Nanobody design against a thioredoxin-like fold protein

The target is a thioredoxin-like fold domain-containing protein from Bacillota, and the binder is a nanobody. All structures and binding outcomes here are computed, not measured.

Target sequence: MSEKLVVDILTLDAVQCAACQYMLEAVTALPENVRQHIQYKEWNIKGPEGINKFLEYKARVLPTIVINGDIVFESIIPMYEELLDALAARAPDVLKTEIEKVRTTE

Starting nanobody: EVQLVESGGGLVQAGGSLRLFCAASGFILSEYLTAWLRQAPGKRREWVALIYEDGEIIYADSVKDRFTISRDNAKNTVSLQMNSLKPEDTAIYFCARFSTSEDTLWGQGTQVTVSS

Structure prediction before any mutation:
Amino acid sequence: MSEKLVVDILTLDAVQCAACQYMLEAVTALPENVRQHIQYKEWNIKGPEGINKFLEYKARVLPTIVINGDIVFESIIPMYEELLDALAARAPDVLKTEIEKVRTTE
Amino acid sequence: EVQLVESGGGLVQAGGSLRLFCAASGFILSEYLTAWLRQAPGKRREWVALIYEDGEIIYADSVKDRFTISRDNAKNTVSLQMNSLKPEDTAIYFCARFSTSEDTLWGQGTQVTVSS
Repeated sequence: MSEKLVVDILTLDAVQCAACQYMLEAVTALPENVRQHIQYKEWNIKGPEGINKFLEYKARVLPTIVINGDIVFESIIPMYEELLDALAARAPDVLKTEIEKVRTTE
Repeated sequence: EVQLVESGGGLVQAGGSLRLFCAASGFILSEYLTAWLRQAPGKRREWVALIYEDGEIIYADSVKDRFTISRDNAKNTVSLQMNSLKPEDTAIYFCARFSTSEDTLWGQGTQVTVSS
């Protein structure tokens, strides 16, 4: 049931962190057929849960993308294809198929 | 050398007060998001109070109205005034600096023990 790929985006607020905003936008701009197979959430360190996630994942810089518990991108906003590659590497078969569709139609 | 050093911890009776200090060296503290956090034995480290570059302040619900964070830019320090202390406030208290371009900087921590 919880077979969606978990993507956590650790951020500061957008006023103080343009890179955080761009990293969040990289995930939210994914095609719908891909996004429906991921469970993503922004964890802003302004809130208690965001700092707790930062500590839980042993993150060291912001923004950071964590996919299924693995820190994958730190402080650098991934190119679209890099984000797709990182998702595909960790994805269940159904999501891998949807990613392949996106690449072949564009 | 870039560092944060906490001080002011100690043993205090429930209902008492303590003031913690965090001194920064090697960087300008007001250019960063700074936090006080704490860790009780056997528990995860949790945030207590945040102060932003522009001076905006946010407190954890558990300490709101009892704790006050403040920053002295001339001394390059952040402090935490802790009033109405409870045994549940017993923890090692850390200050931290968060950044988008450098690793998070942590102090070594200062012990606060609140006796009932």

Numbering is sequential along each chain, not by an antibody scheme. The nanobody's framework lies against a target helix, with W47 on target P48 and I51, and L37 and W106 on target L55. L33 in CDR1 meets target I45, while L50 and Y52 in CDR2 meet target I51 and K46, respectively. CDR3 sets F98 against target I45 and F54 and pairs its backbone with the target loop at R60 and L62. Each mutant is made from, and compared with, the best design so far, called the template.

1. The swap is T to W at position 100 in CDR3, where threonine rests on target L12, C17 and L62 and hydrogen-bonds through its backbone to target S75. The mutant ranks about the same and is not kept. Tryptophan touches target L12, Q16 and C17, and binder D103 leaves target R60, so gains and losses may cancel.

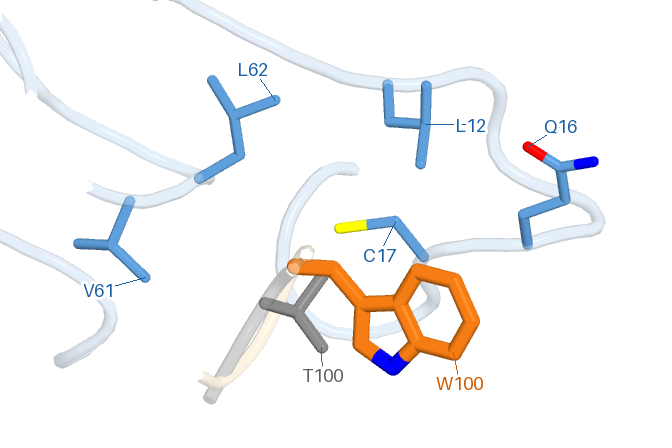
T to W at position 100, with the old side chain gray, the new one orange, and target L12, Q16, C17, V61 and L62 blue. The close-ups each come from a single predicted structure, whose polar contacts are dashed; only those that persist from model to model count as bonds in the text.

2. S to K at position 99 changes a CDR3 residue whose backbone pairs with target L62. The modelled interaction gets stronger, and this becomes the template. Lysine only grazes target L12, but binder S101 takes over the backbone bond, while T100 releases target S75 and D103 leaves target R60. The benefit probably comes from a shift in how the loop sits.

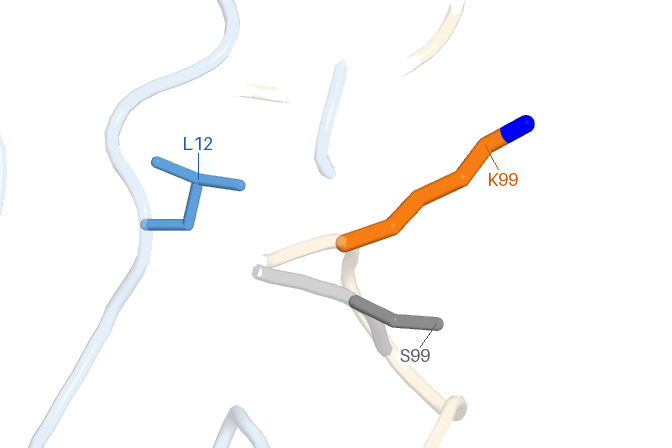
S to K at position 99, beside target L12.

3. Next is T to E at position 104 in CDR3, where both backbone and side chain hydrogen-bond to the backbone of target R60. The mutant ranks far worse. It has no reliable bound structure, so we can only suspect that a long, charged side chain replaces the short hydroxyl poorly.

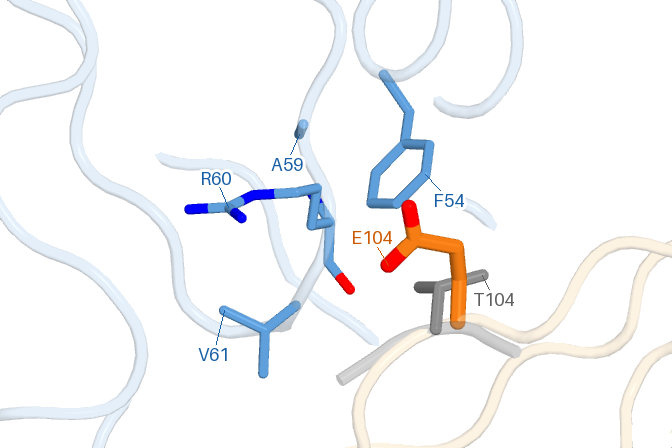
T to E at position 104, near target F54 and R60.

4. T to D at position 104 puts a shorter acid at the same contact with target R60. This is predicted to diminish binding, and the placement is again uncertain. A nearby arginine is apparently not enough to make an acid welcome.

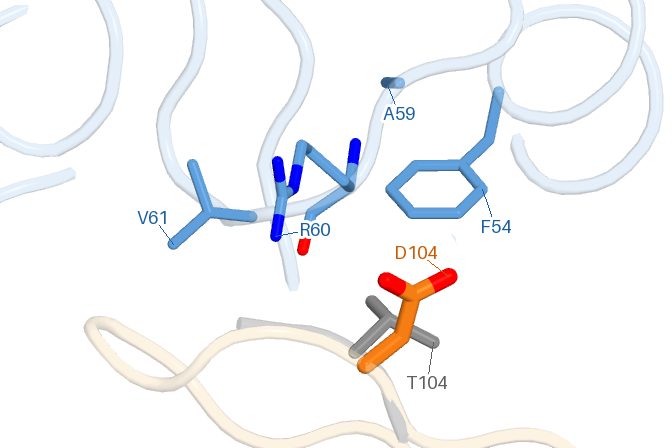
T to D at position 104, near target F54 and R60.

5. S to I at position 101 joins T to D at position 104, altering the residues paired with target L62 and R60. The modelled interaction gets weaker. No dependable contacts emerge, and since the aspartate is unfavorable alone, the isoleucine's effect is unknown.

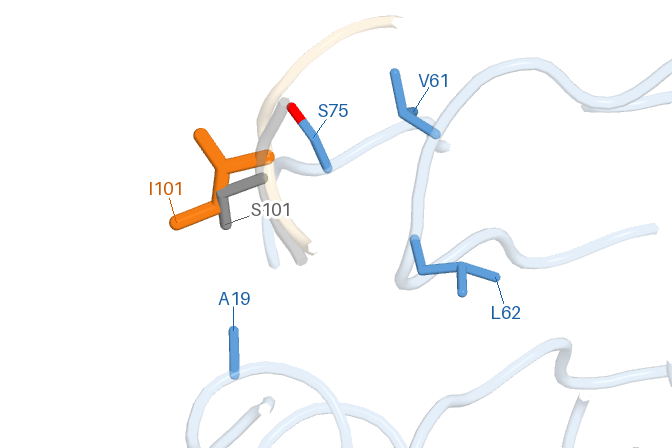
S to I at position 101, near target A19, L62 and S75.

6. This mutant combines L to D at position 50, which lies on target I51, with T to R at position 104, bonded to target R60. It ranks far worse and cannot be placed with confidence. A charge against hydrophobic target I51 could be costly, as could an arginine beside target R60.

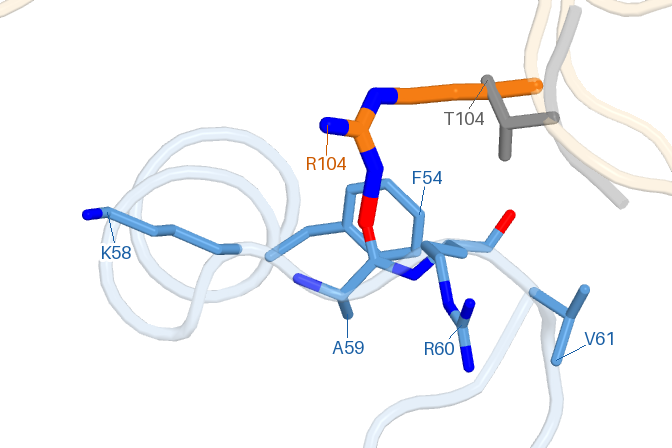
T to R at position 104, near target F54, K58 and R60.

7. Y to F at position 52 accompanies T to N at position 104. The tyrosine leans on target K46 and hydrogen-bonds to its backbone, while the threonine holds target R60. Predicted binding diminishes. The geometry is unresolved, though losing either hydroxyl might matter.

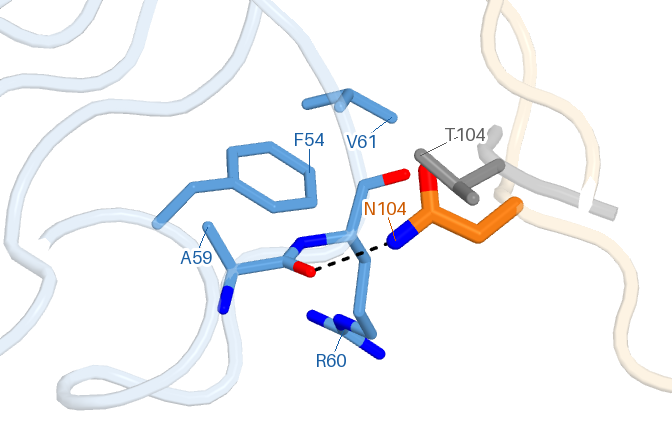
T to N at position 104, near target F54 and R60.

8. Y to F at position 52, at target K46, now comes with F to Y at position 98, which sits on target I45 and F54. The modelled interaction gets much weaker, with no trustworthy arrangement. One swap removes a bonding hydroxyl and the other may bury one on a nonpolar surface, so either could be responsible.

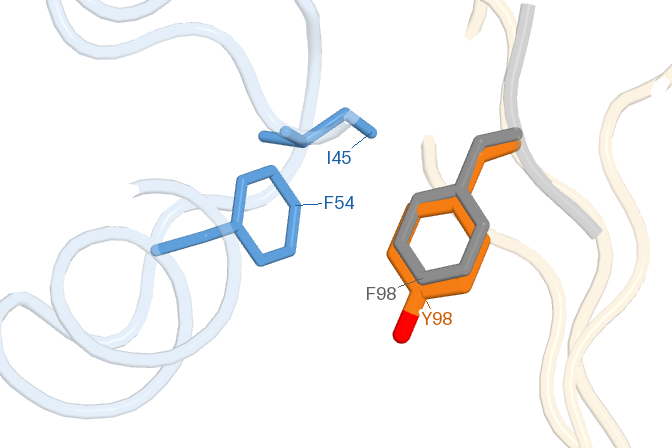
F to Y at position 98, overlaid on the template's pose, with target I45 and F54.

9. L to M at position 50 changes the CDR2 side chain resting on target I51. This is predicted to boost binding greatly and is carried into the template. Methionine reaches both target I51 and K46. Binder L33 also settles on target K46, binder E53 forms a salt bridge with it, and binder F98 gains target I51. The flexible, unbranched chain seems to let the whole patch fit more closely.

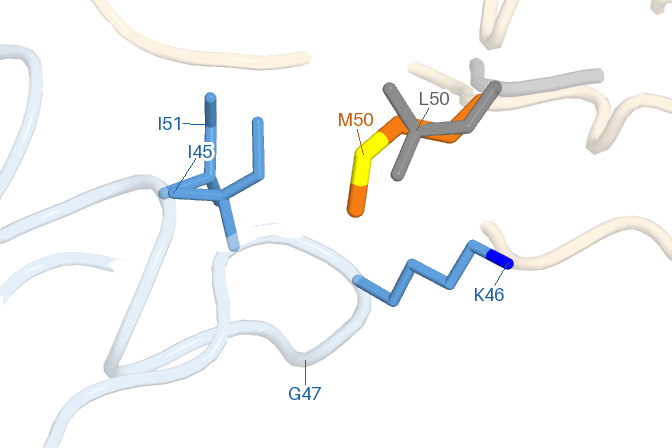
L to M at position 50, near target I45, K46 and I51.

10. M to I at position 50, which spans target K46 and I51, is paired with E to Y at position 102, a CDR3 residue skimming target R60 and V61. The mutant ranks far worse. Isoleucine keeps only target I51, and tyrosine stays peripheral. Binder F98 loses target I51 and binder W106 loses target L55. New polar bonds to target N52 and R60 apparently cannot repay the lost packing.

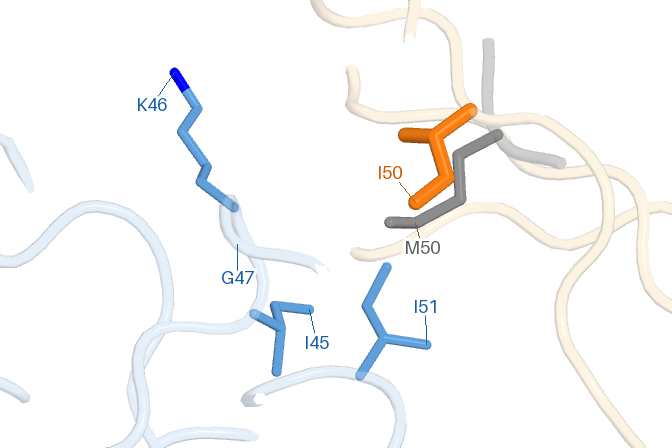
M to I at position 50, near target K46 and I51.

11. M to L at position 50 comes with T to A at position 100. Methionine covers target K46 and I51, while threonine now just brushes target L12, D13, L62 and P63. Predicted binding falls sharply. Alanine meets target C17, but leucine misses target K46 and binder F98 loses target I51. Undoing the methionine swap could explain much of this.

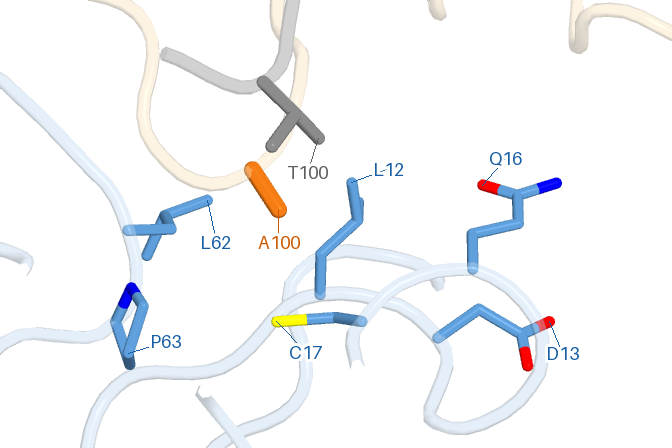
T to A at position 100, near target L12, C17 and L62.

12. The swaps are K to E at position 99, at the edge of target L12, and T to N at position 104, bonded to target R60. The mutant ranks worse. Asparagine preserves those bonds, and glutamate makes little contact. Binder W47 gains a hydrogen bond to target N52, while binder W106 leaves target L55. That loss may matter, but neither swap can be singled out.

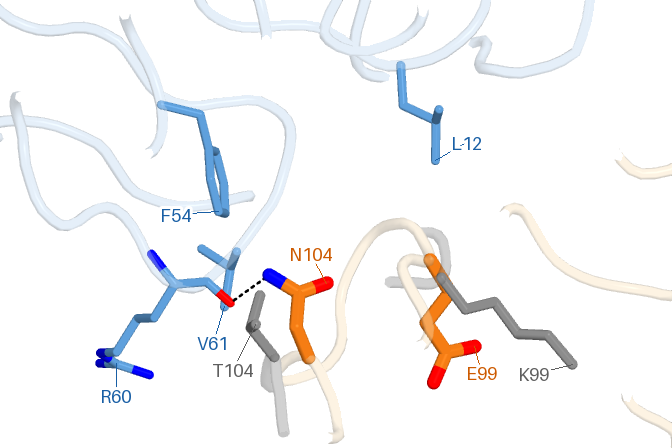
K to E at position 99 and T to N at position 104, with target L12, F54 and R60.

13. F to L at position 98 replaces the ring on target I45, I51 and F54, and D to Q at position 103 changes a residue loosely adjoining target R60 and V61. The modelled interaction gets far weaker. Leucine retains only target F54, glutamine stays marginal, and binder L33, M50 and E53 all release target K46. Despite new hydrogen bonds elsewhere, the smaller leucine may leave the hydrophobic patch underfilled.

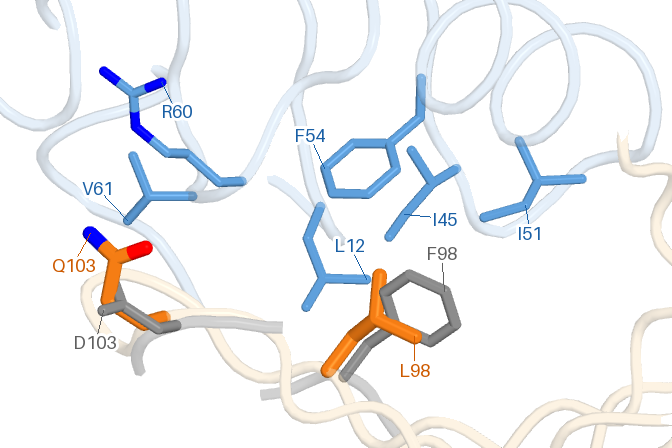
F to L at position 98 and D to Q at position 103, with target I45, I51, F54 and R60.

14. T to K at position 100 alters the light contact with target L12, D13, L62 and P63. It is predicted to diminish binding greatly. Lysine finds no salt bridge with target D13, and binder M50 loses target K46. A long, charged chain may fit this largely nonpolar site poorly.

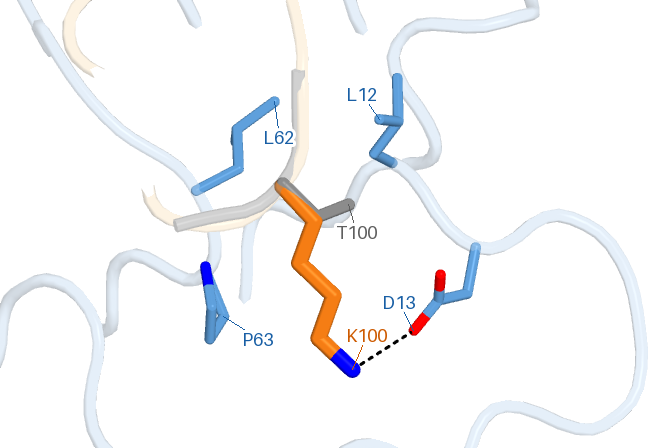
T to K at position 100, near target L12, D13 and L62.

15. I to Y at position 58 in CDR2 joins T to V at position 100. Both old residues make glancing contacts, the first with target K46 and P48, the second around target L12 and L62. The mutant ranks far worse. Tyrosine hardly reaches target K46, and valine nestles against target L12 and C17. Binder M50 again loses target K46, which may outweigh the added packing.

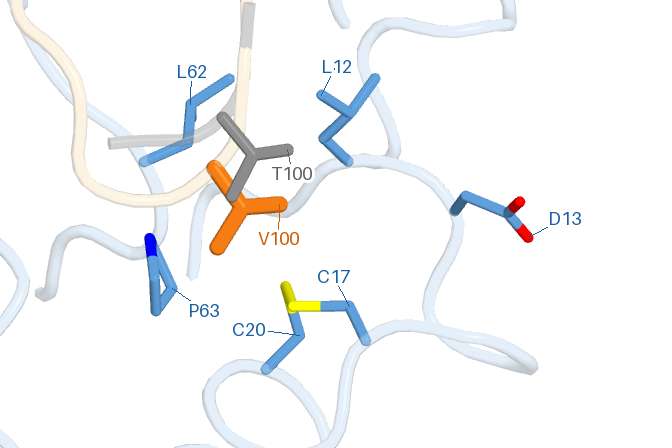
T to V at position 100, near target L12, C17 and L62.

16. S to L at position 101, the backbone partner of target L62, comes with D to R at position 103, on the fringe of target R60 and V61. The modelled interaction gets stronger, and both swaps enter the template. Leucine keeps the backbone bond and adds packing against target A19 and S75. Arginine sits near the like-charged target R60, so leucine is the likelier contributor, though neither is tested alone.

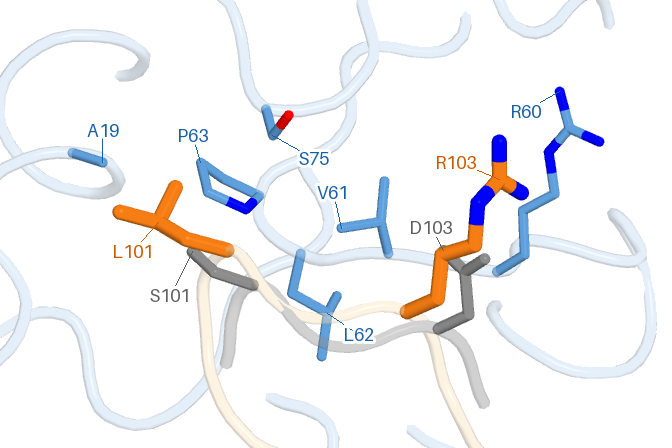
S to L at position 101 and D to R at position 103, with target A19, R60, L62 and S75.

17. L to E at position 33 changes the CDR1 residue lying against target K46. Predicted binding drops steeply. Glutamate contacts target L12 instead. Target K46 gains salt bridges to binder D54 and E56 but loses the binder's M50 packing, Y52 hydrogen bond and E53 salt bridge. The original fit around this lysine seems worth more than extra charge pairs.

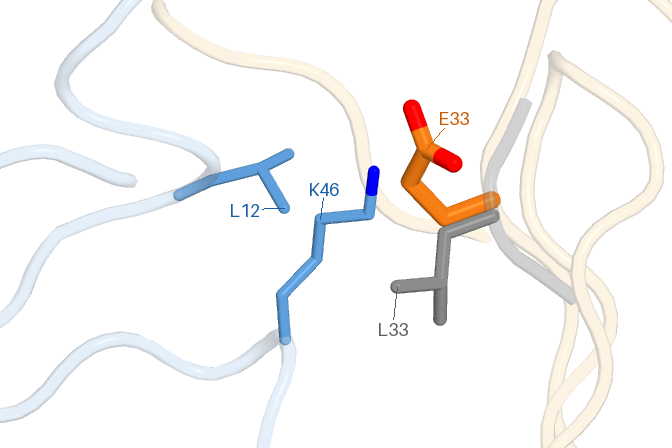
L to E at position 33, with target L12 and K46.

18. Y to L at position 52 replaces the tyrosine that both touches and hydrogen-bonds to target K46. The mutant ranks worse. Leucine maintains the packing but cannot bond to the backbone, which probably accounts for the decline.

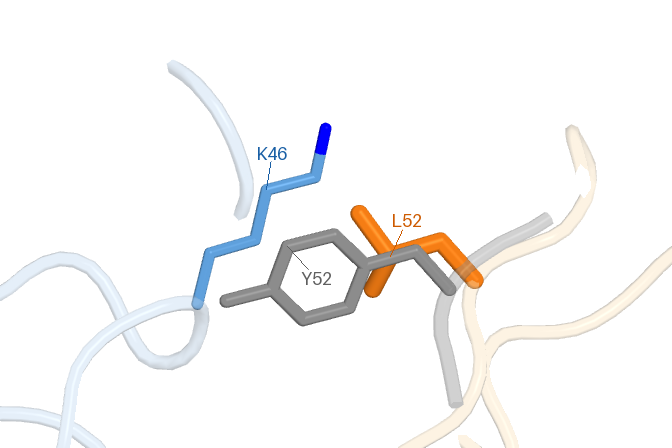
Y to L at position 52, beside target K46.

19. T to G at position 104 removes the side chain from the backbone partner of target R60. The modelled interaction gets much weaker. The backbone bond survives, yet binder M50 and E53 lose target K46. Local contacts do not explain this, although glycine may loosen CDR3 and shift the binder.

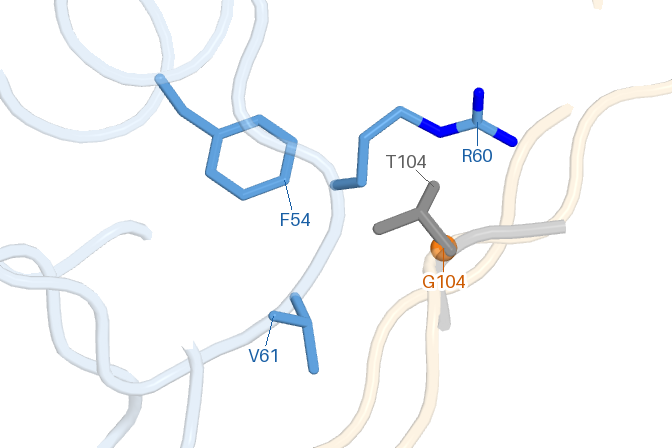
T to G at position 104, near target F54, R60 and V61.

The best design overall is mutant 16, which carries L to M at position 50, S to K at position 99, S to L at position 101 and D to R at position 103. It ranks far better than the start, and its interface is predicted with confidence.

Final nanobody: EVQLVESGGGLVQAGGSLRLFCAASGFILSEYLTAWLRQAPGKRREWVAMIYEDGEIIYADSVKDRFTISRDNAKNTVSLQMNSLKPEDTAIYFCARFKTLERTLWGQGTQVTVSS

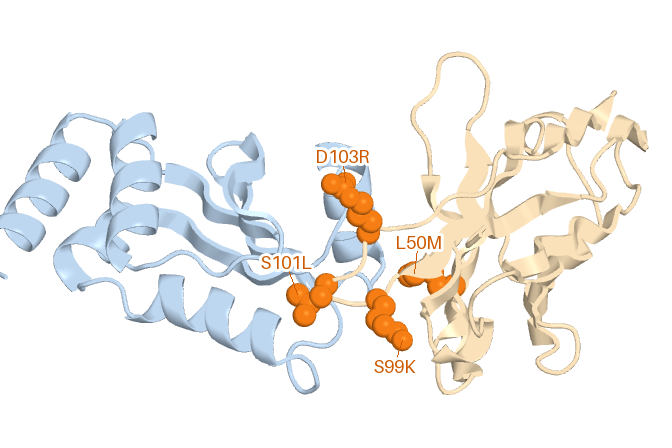
The final complex, with the target pale blue, the binder pale orange and side chains that differ from the start as orange spheres.

The predictions favor a binder that encloses target K46 and covers the neighboring hydrophobic surface. On the binder, that means leucine at 33, flexible methionine at 50, hydrogen-bonding tyrosine at 52 and an acid at 53, with phenylalanine at 98 spanning target I45, I51 and F54. Framework L37, W47 and W106 cover the target helix, though no swap tests them.

In CDR3, the predictions favor backbone pairing with target L62 and R60, supported by lysine at 99, leucine at 101 and threonine at 100 and 104. Arginine at 103 is accepted alongside that leucine, with no separate evidence of benefit. They disfavor glutamate at 33, lysine at 100, and acids or glycine at 104. More broadly, they disfavor trading the close fit around target K46 and I51 for extra polar bonds.